Substitutions in a nanobody against a Bacteroidales DNA alkylation repair enzyme

The target was a DNA alkylation repair enzyme from Bacteroidales, with this sequence: MDIPATIRKIKTELRLAMNGVASAYMRENGMNYKLNFGVELPRLRAIAAEFPADHDLAQALWKEDIRECKLLAAMLQPTGTFYPEIADIWVESMPNAEIAQHTVQNLFCRLPYASQKAYEWIASEDEMFQQCGYLILARLFMQGLRPNERSADEFLDQARTALHASLPVRRAAVSALQKYQTLDETAREAGEKILRETGI

The starting nanobody, numbered sequentially like the target, was: QVQLVESGGGLVQAGGSLRLSCAASRSIIRPLDMGWYRQAPGKQRELVADIFVSGIALYADSVKGRFTIARDNAKNTAYLQMNSLKPEDTAVYYCNADEDDPDGINLWGQGTQVTVSS

Folding the sequences together gives this model.
């Protein structure tokens, strides 16, 4: 695959789909993108379907300082070649909550090591890592994936602290706690206790 | 295509009140966690208030006690009652709705301007 040529073709598709008013609105009103074509997610999924899931393509798209390229990168990245150290690098360069939510939904939660990384990340000092970690756990719990006793204790301890952090981390932690509570009655009681202790 | 539509913004004197509402442009069959973000010129977008399907509500410290978020689960509509408005509340307010499902919906509205004059 000729990666530079493929990216040029993708950018042409983005220009053809461009909503200039939405793009200017997003940039001026703080979605924190250096360049933004304003293409909505349903159209981006259609564009992604025209291209193969390919590691080199996805990595090159992620390096672009363009909202739509990062969204497409998460859609086109194969899980089998997305090693744990690459996940760390993507979160270090994560521009905002929209990209984080999308990347977790379309890539991170499907990784064979997703659970391990999520526990590592919620223990991080960095708020973006914490947000991504709780977002992953929320999705894994929603799928019914039950942690063993040790992992459950670690999650509950970290979540207790996260409920006093900045609002974005608190929101992610509450979301994860509520999904955890759906797993069984013991989980429901443990999560309820933590939320009650915090005054939620 | 489903979009969130905000309404209720406008110009108001300091100390006044506004109520924002956010509704989906088409029916969505599942309840969504819904939240309000705002962005002032030259500043980063910030989460202001969030309400979960469960009814749990979270607020930024800067608005706690003045703003109240509420939801109507049957209509997938969120409301933000803003009381005791200050000039520093001037911003574009965006609604976000999220379904924590692997195939779930994450939606953003186009924003509604709130301007608080001194």
């Amino acid at each position: 695959m000729d990666i530079p040529a493929t990216i040029r073709k993708i950018k042409t598709e983005l220009r053809l789909a461009m909503n200039g008013v939405a793009s200017a609105y997003m940039r001026e009103n703080g979605m924190n993108y250096k360049l933004n074509f304003g293409v909505e997610l349903p159209r981006l999924r259609a564009i992604a379907a025209e291209f193969p899931a390919d590691h080199d393509l996805a990595q090159a798209l992620w390096k672009e300082d363009i909202r739509e390229c990062k969204l497409l990168a998460a859609m086109l990245q194969p899980t089998g070649t997305f090693y744990p150290e690459i996940a760390d690098i993507w979160v270090e360069s994560m521009p905002n909550a929209e990209i984080a939510q999308h990347t977790v939904q379309n890539l991170f939660c499907r990784l064979p090591y997703a659970s391990q990384k999520a526990y590592e990340w919620i223990a991080s000092e960095d708020e973006m890592f914490q947000q991504c970690g709780y977002l992953i756990l929320a999705r894994l719990f929603m799928q019914g994936l039950r942690p063993n006793e040790r992992s459950a204790d670690e999650f509950l301890d970290q979540a207790r602290t996260a409920l006093h952090a900045s609002l974005p981390v608190r929101r992610a932690a509450v979301s994860a706690l509520q999904k955890y509570q759906t797993l069984d009655e013991t989980a429901r009681e443990a999560g309820e206790k933590i939320l009650r202790e915090t005054g939620i | 295509q489903v979009q969130l539509v905000e309404s209720g913004g406008g110009l108001v004197q300091a100390g006044g009140s506004l109520r924002l509402s956010c509704a989906a442009s088409r029916s969505i069959i599942r309840p969504l966690d819904m939240g309000w973000y705002r962005q002032a010129p030259g500043k980063q977008r910030e989460l202001v208030a969030d309400i979960f399907v469960s009814g749990i509500a979270l607020y930024a410290d800067s608005v706690k006690g003045r703003f109240t978020i509420a939801r109507d689960n049957a209509k997938n509509t969120a409301y933000l009652q803003m009381n005791s408005l200050k000039p520093e509340d001037t911003a574009v307010y965006y609604c976000n709705a999220d379904e924590d499902d692997p195939d779930g919906i994450n939606l953003w509205g186009q924003g509604t301007q709130v301007t608080v004059s001194s």

All structures and binding effects here were predicted by computation, and none was measured.

The first variant was D50Y, in the binder's CDR2, where Asp50 lay against the target's Arg171 in a salt bridge. Predicted affinity was higher, and this variant became the reference, the running best to which the next substitution was applied. Tyr50 hydrogen-bonded to Arg171 and still lay against it, while the binder's Asp61 gained a salt bridge to the target's Arg170. An arginine offers a flat guanidinium group and a greasy stem, which an aromatic ring may have covered better than a carboxylate did.

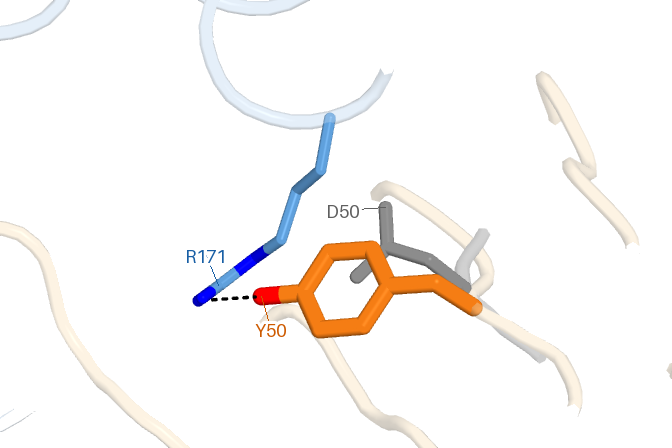
D50Y beside the target's Arg171, with the old side chain in gray, the new one in orange and target residues in blue. Throughout, dashed lines are the polar contacts of just the one model drawn; the description keeps to bonds found in a majority of the models.

D98K reversed a charge in CDR3, where Asp98 had a hydrogen bond to the target's Gln101 and a salt bridge to Arg171. The modelled interface improved, so Lys98 was kept. The lysine itself only grazed Gln101, but the binder shifted position. Its framework Arg45 now hydrogen-bonded to the target's Asn29 and the backbone of Glu28, while Tyr50 lost its hydrogen bond to Arg171. The benefit probably came from the new seating, since the lysine's own contacts did not explain it.

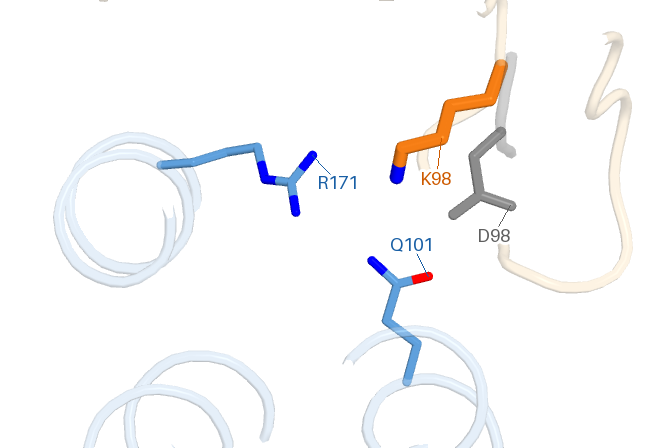
D98K with the target's Gln101 and Arg171.

F52M replaced a CDR2 ring that rested on the target's helical residues Arg171, Val174 and Ser175. Predicted affinity fell below that of the reference. Met52 reached Arg171 and Val174 but not Ser175, and the binder's Ile56 lost contact with the target's Gln178. A slender, flexible chain likely covered this surface less well than a broad ring.

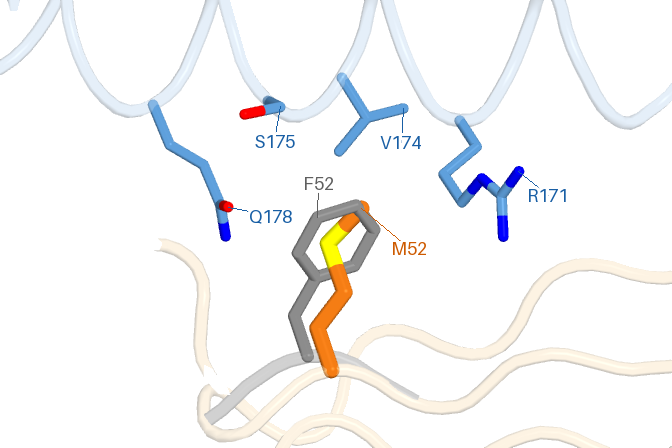
F52M with the target's Arg171, Val174, Ser175 and Gln178.

P31F+Y59S+P102V changed all three CDRs. Pro31 had no consistent contact with the target, Tyr59 hydrogen-bonded to Arg170 through its backbone, and Pro102 sat against Gln101, His102 and Gln105. The modelled interface improved, and all three substitutions entered the reference. Phe31 still had no stable partner, and Ser59 preserved the backbone bond. Val102 kept the proline's contacts and added a backbone hydrogen bond to Gln105, while the binder's Lys98 now hydrogen-bonded to Gln101. Valine has a backbone NH that proline lacks, which may have helped, but no single substitution could be credited.

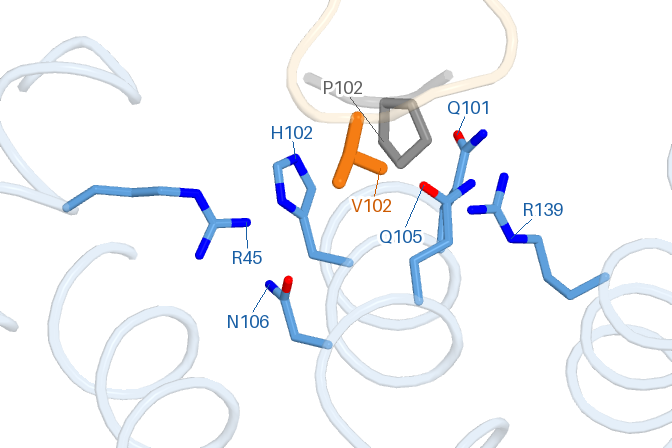
P102V with the target's Arg45, Gln101, His102, Gln105, Asn106 and Arg139.

L58G removed a CDR2 side chain that nestled among the target's Leu167, Arg170, Arg171 and Val174. Predicted affinity was much lower. Gly58 only brushed Leu167, and farther away the binder's Asp100 lost its backbone hydrogen bonds to Gln101 and Gln105. The leucine had probably filled a hydrophobic hollow, formed partly by the arginine stems, and steadied the rest of the interface.

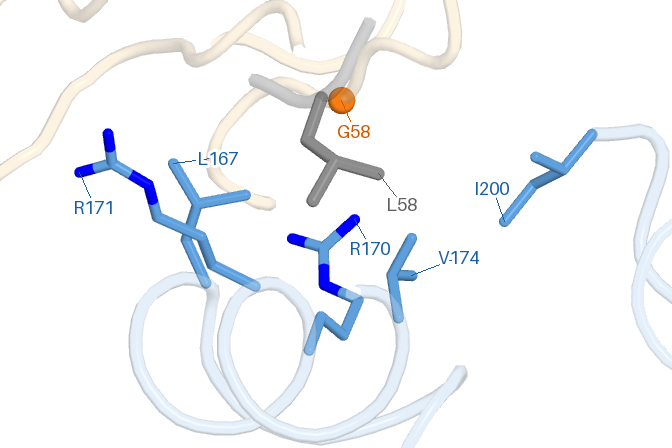
L58G with the target's Leu167, Arg170, Arg171, Val174 and Ile200.

D101E lengthened a CDR3 aspartate that had only glancing contact with the target's Gln105 and Arg139. Predicted affinity was essentially unchanged, and the reference kept Asp101. Glu101 did reach Arg139 to form a salt bridge. Exposed ion pairs often yield little once the loss of hydration and flexibility is paid for, which may have been the case here.

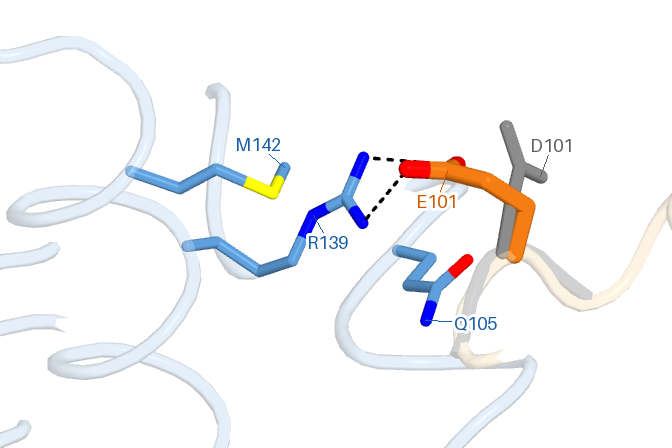
D101E with the target's Gln105, Arg139 and Met142.

The next variant was F52Y+L58D+D100I. The binder's Phe52 and Leu58 covered the target surface around Arg171 and Val174, while Asp100 had salt bridges to Arg139 and Lys179 as well as backbone bonds to Gln101 and Gln105. The modelled interface deteriorated sharply. Tyr52 hydrogen-bonded to the Arg171 backbone and Asp58 paired with Arg170, but they no longer lay against Ser175 and Val174, respectively. Ile100 made only faint contacts. Putting a charge on a greasy patch and removing one from a basic patch could both have hurt, though their shares could not be separated.

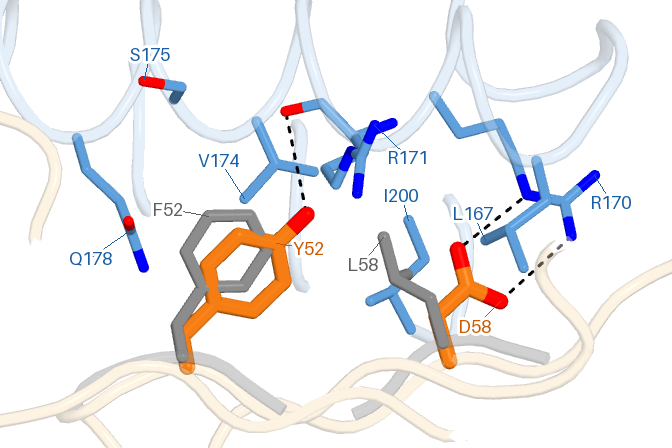
L58D and F52Y with the target's Leu167, Arg170, Arg171, Val174, Ser175, Gln178 and Ile200.

L58F placed a larger hydrophobic residue where the binder's leucine met Leu167, Arg170, Arg171 and Val174. This gave a large drop in predicted affinity. Phe58 touched the same target residues, yet the binder's Asp100 lost its salt bridge to Arg139 and its backbone bond to Gln105. The rigid ring may have fitted only by displacing the binder a little, suggesting that shape mattered here as well as hydrophobicity.

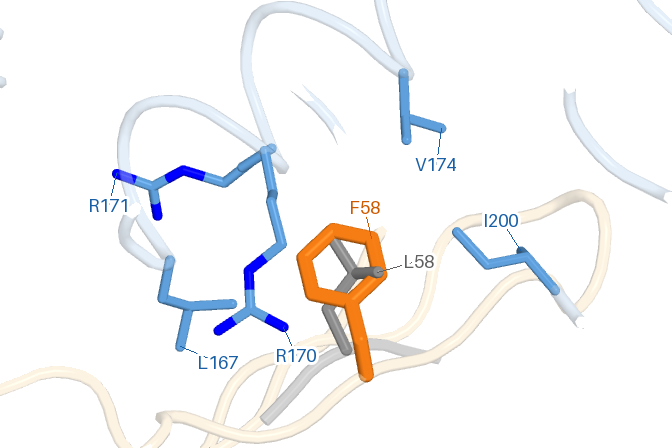
L58F with the target's Leu167, Arg170, Arg171, Val174 and Ile200.

Y50W enlarged the binder's ring lying against the target's Arg171. The modelled interface was about as good as before, and Tyr50 stayed. Trp50 lay against the same arginine, with no other contacts changed. Apparently either aromatic face served, and the extra area found nothing more to cover.

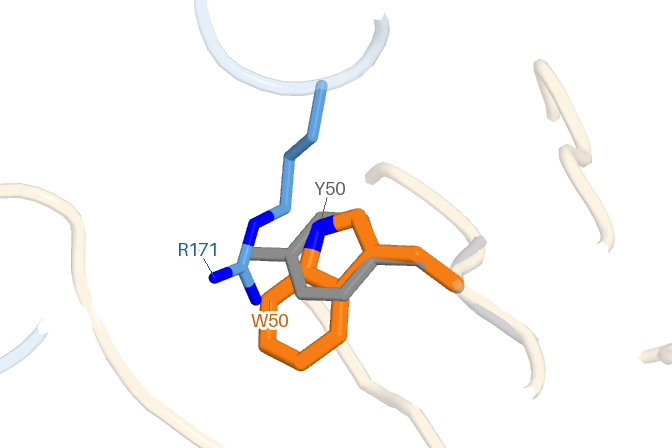
Y50W beside the target's Arg171.

With F52V, a short branched side chain replaced the binder's ring over Arg171, Val174 and Ser175. Predicted affinity came out far lower. Val52 made only marginal contact with the target's Val174 and Gln178, and the binder's Leu47 came away from Arg171. Valine was probably too short to span the gap to the helix, whereas methionine had preserved part of the contact.

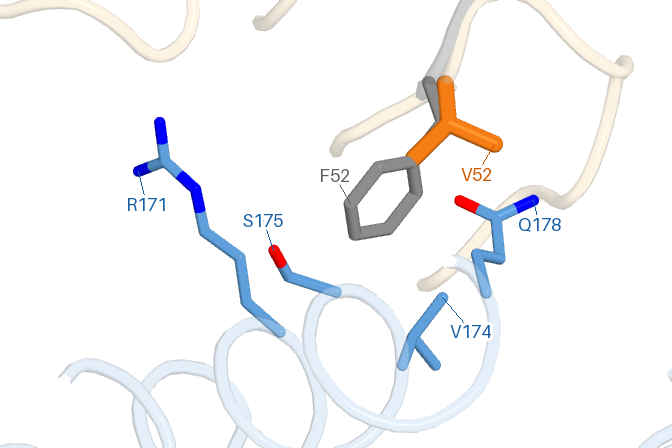
F52V with the target's Arg171, Val174, Ser175 and Gln178.

D100S took away the CDR3 carboxylate that paired with the target's Arg139 and Lys179, at a residue whose backbone also bonded to Gln101 and Gln105. The modelled interface deteriorated. Of those interactions, Ser100 retained just the backbone bond to Gln101. Polarity alone seemed insufficient between these basic residues, where a negative charge probably also helped to hold the loop in place.

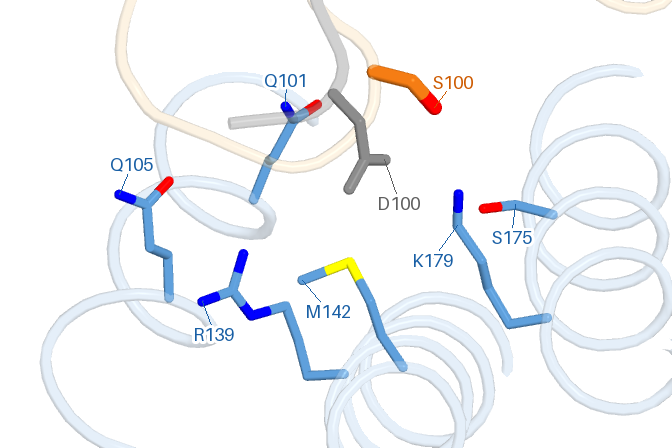
D100S with the target's Gln101, Gln105, Arg139, Met142, Ser175 and Lys179.

D101L put a hydrophobic residue in place of the binder's aspartate that skimmed Gln105 and Arg139. The result was a lower predicted affinity. Leu101 came near the target's Gln101, Gln105, Arg139 and Met142 without settling on any, and the neighboring Asp100 lost its backbone hydrogen bonds. Since glutamate had been tolerated, an acidic or at least polar residue may have supported the loop's conformation despite making little direct contact.

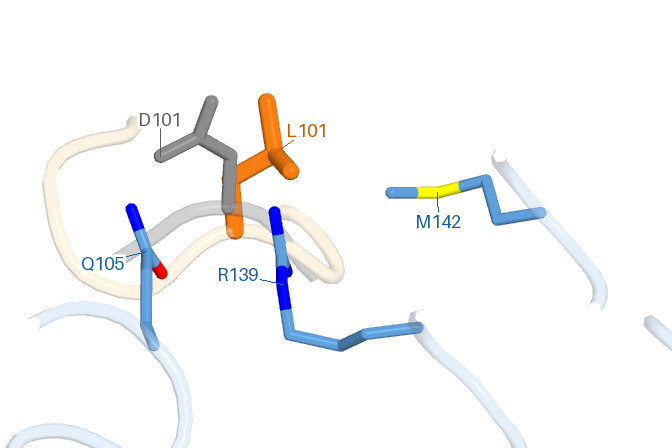
D101L with the target's Gln105, Arg139 and Met142.

F52L tested leucine in place of the binder's phenylalanine against Arg171, Val174 and Ser175. Relative to the reference, predicted affinity was lower. Leu52 held on to Val174 alone. Together with the methionine and valine variants, this suggested that aliphatic side chains could not reproduce the reach and flat surface of the ring.

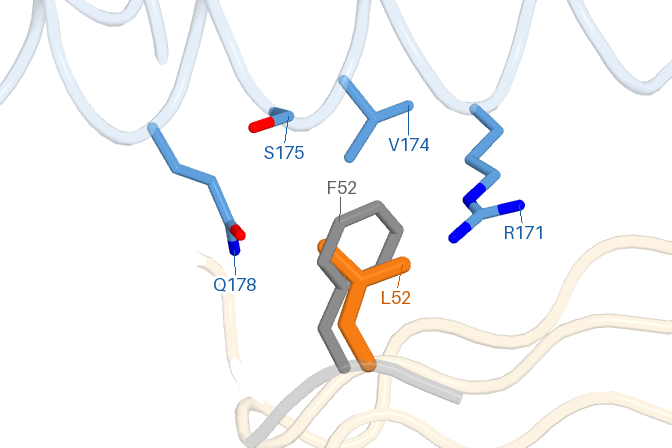
F52L with the target's Arg171, Val174, Ser175 and Gln178.

Y50E exchanged the binder's tyrosine against Arg171 for an acid. The modelled interface deteriorated. Glu50 formed a salt bridge with that arginine, as did the binder's Asp33. However, the binder's Tyr37 lost its hydrogen bond to Arg171, Leu47 lost contact with it, and Phe52 left Ser175. As with the original aspartate, charge pairing seemed to be worth less than an aromatic face and the packing around it.

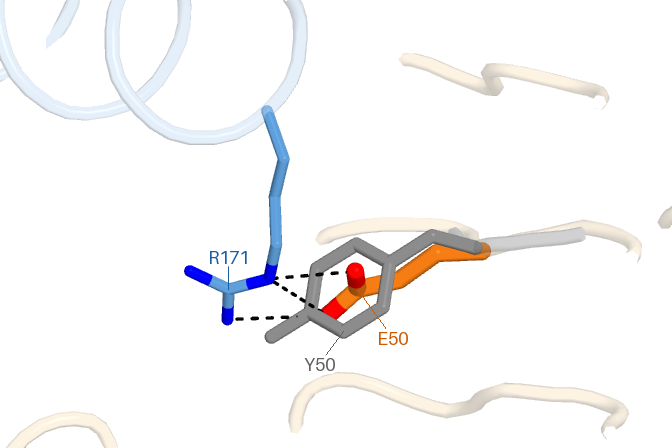
Y50E beside the target's Arg171.

V102I added a methyl group to the CDR3 valine that rested on the target's Gln101, His102 and Gln105 and bonded to Gln105 through its backbone. Predicted affinity held about level, so Val102 remained. Ile102 preserved these interactions and also reached the target's Leu41. There was apparently room for a slightly larger branched residue, but little to gain from it.

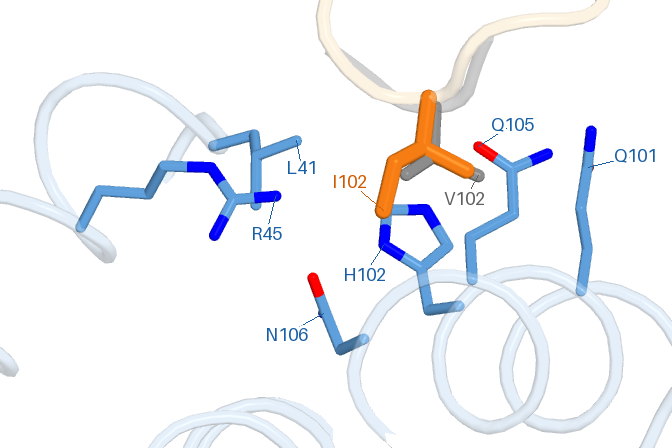
V102I with the target's Leu41, Arg45, Gln101, His102, Gln105 and Asn106.

L58A trimmed the binder's leucine among Leu167, Arg170, Arg171 and Val174 to a methyl group. Predicted affinity was lower, though the drop was smaller than with glycine. Ala58 scarcely reached Leu167, and the binder's Asp100 again lost its backbone bonds. The hollow was presumably left mostly empty. The contacts were much like those of the glycine variant and did not explain the milder loss.

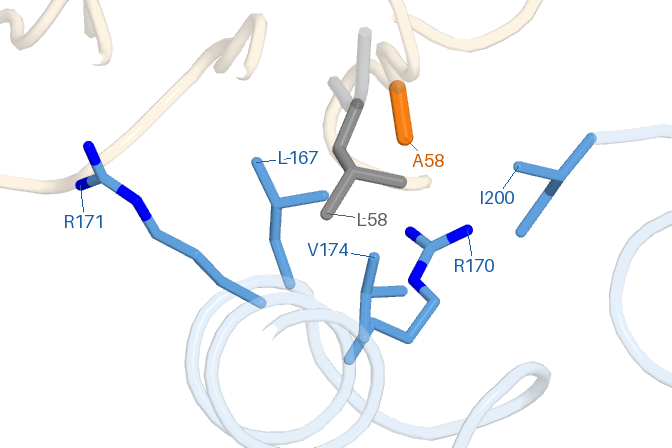
L58A with the target's Leu167, Arg170, Arg171, Val174 and Ile200.

F52R+L58T+D103N altered both CDR2 residues that covered the target's Arg171 and Val174, along with CDR3's Asp103, which touched the target's Leu41 and formed a salt bridge with its Arg45. The modelled interface deteriorated severely, and the binder adopted a different pose. Neither Arg52 nor Thr58 kept a lasting contact, while Asn103 hydrogen-bonded to the target's Asn106. Lost hydrophobic packing and a positive charge near Arg171 were plausible causes, but the combination isolated neither these nor the effect of D103N.

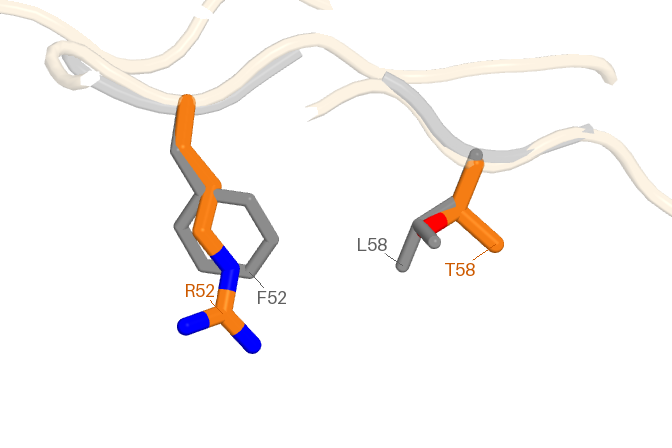
L58T and F52R, with the old binder laid onto the new pose and no target residue close enough to be drawn.

L58H introduced an imidazole ring where the binder's leucine contacted Leu167, Arg170, Arg171 and Val174. Predicted affinity was far lower. No reliable pose emerged, so no new contacts could be assigned. A flat, polar ring would plausibly suit this site poorly, given that both smaller side chains and phenylalanine had also fallen short of leucine.

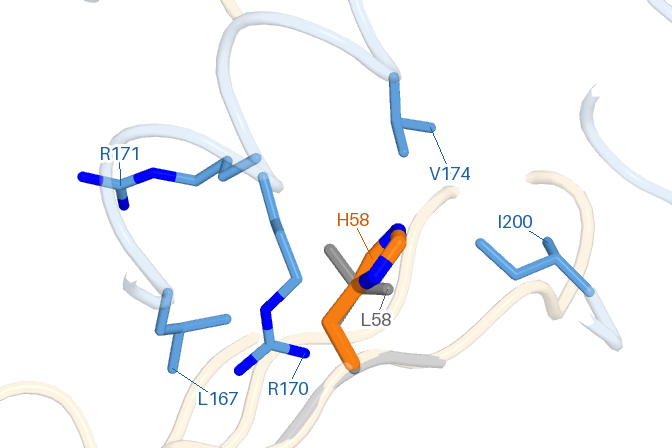
L58H, laid onto the earlier design's pose, with the target's Leu167, Arg170, Arg171, Val174 and Ile200.

The best design overall carried P31F+D50Y+Y59S+D98K+P102V. It had a confidently modelled interface and a much higher predicted affinity than the starting nanobody. Its sequence was: QVQLVESGGGLVQAGGSLRLSCAASRSIIRFLDMGWYRQAPGKQRELVAYIFVSGIALSADSVKGRFTIARDNAKNTAYLQMNSLKPEDTAVYYCNAKEDDVDGINLWGQGTQVTVSS

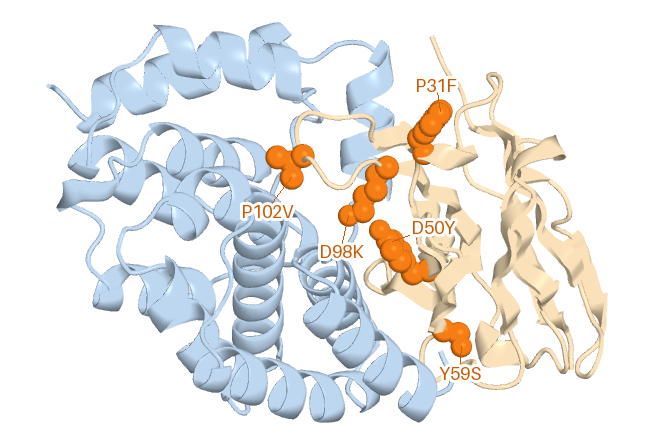
The whole final complex, with the target in pale blue, the binder in pale orange and side chains that differ from the start as orange spheres.

For this target, the predictions favored a closely fitted hydrophobic CDR2 over the helix bearing Leu167, Arg170, Arg171, Val174 and Ser175. Binder position 58 needed leucine's size and shape, position 52 did best with phenylalanine, and position 50 took tyrosine or tryptophan against Arg171. The binder's Tyr37, Leu47, Ser54, Ile56 and Asp61 surrounded this core in the model, but were not varied.

In CDR3, the predictions favored aspartate at 100, facing the target's Arg139 and Lys179, with its backbone free to bond to Gln101 and Gln105. Either acid served at 101, and valine or isoleucine at 102. Lysine was preferred to aspartate at 98, possibly through its effect on the pose, while the value of Asp103's salt bridge to the target's Arg45 was never tested alone.

The changes to avoid, on these predictions, were small or ring-shaped side chains at 58, aliphatic ones at 52, loss of the charge at 100 and leucine at 101. An acid at 50 was also disfavored, even though it formed a salt bridge, as Arg171 appeared to be better met by an aromatic ring.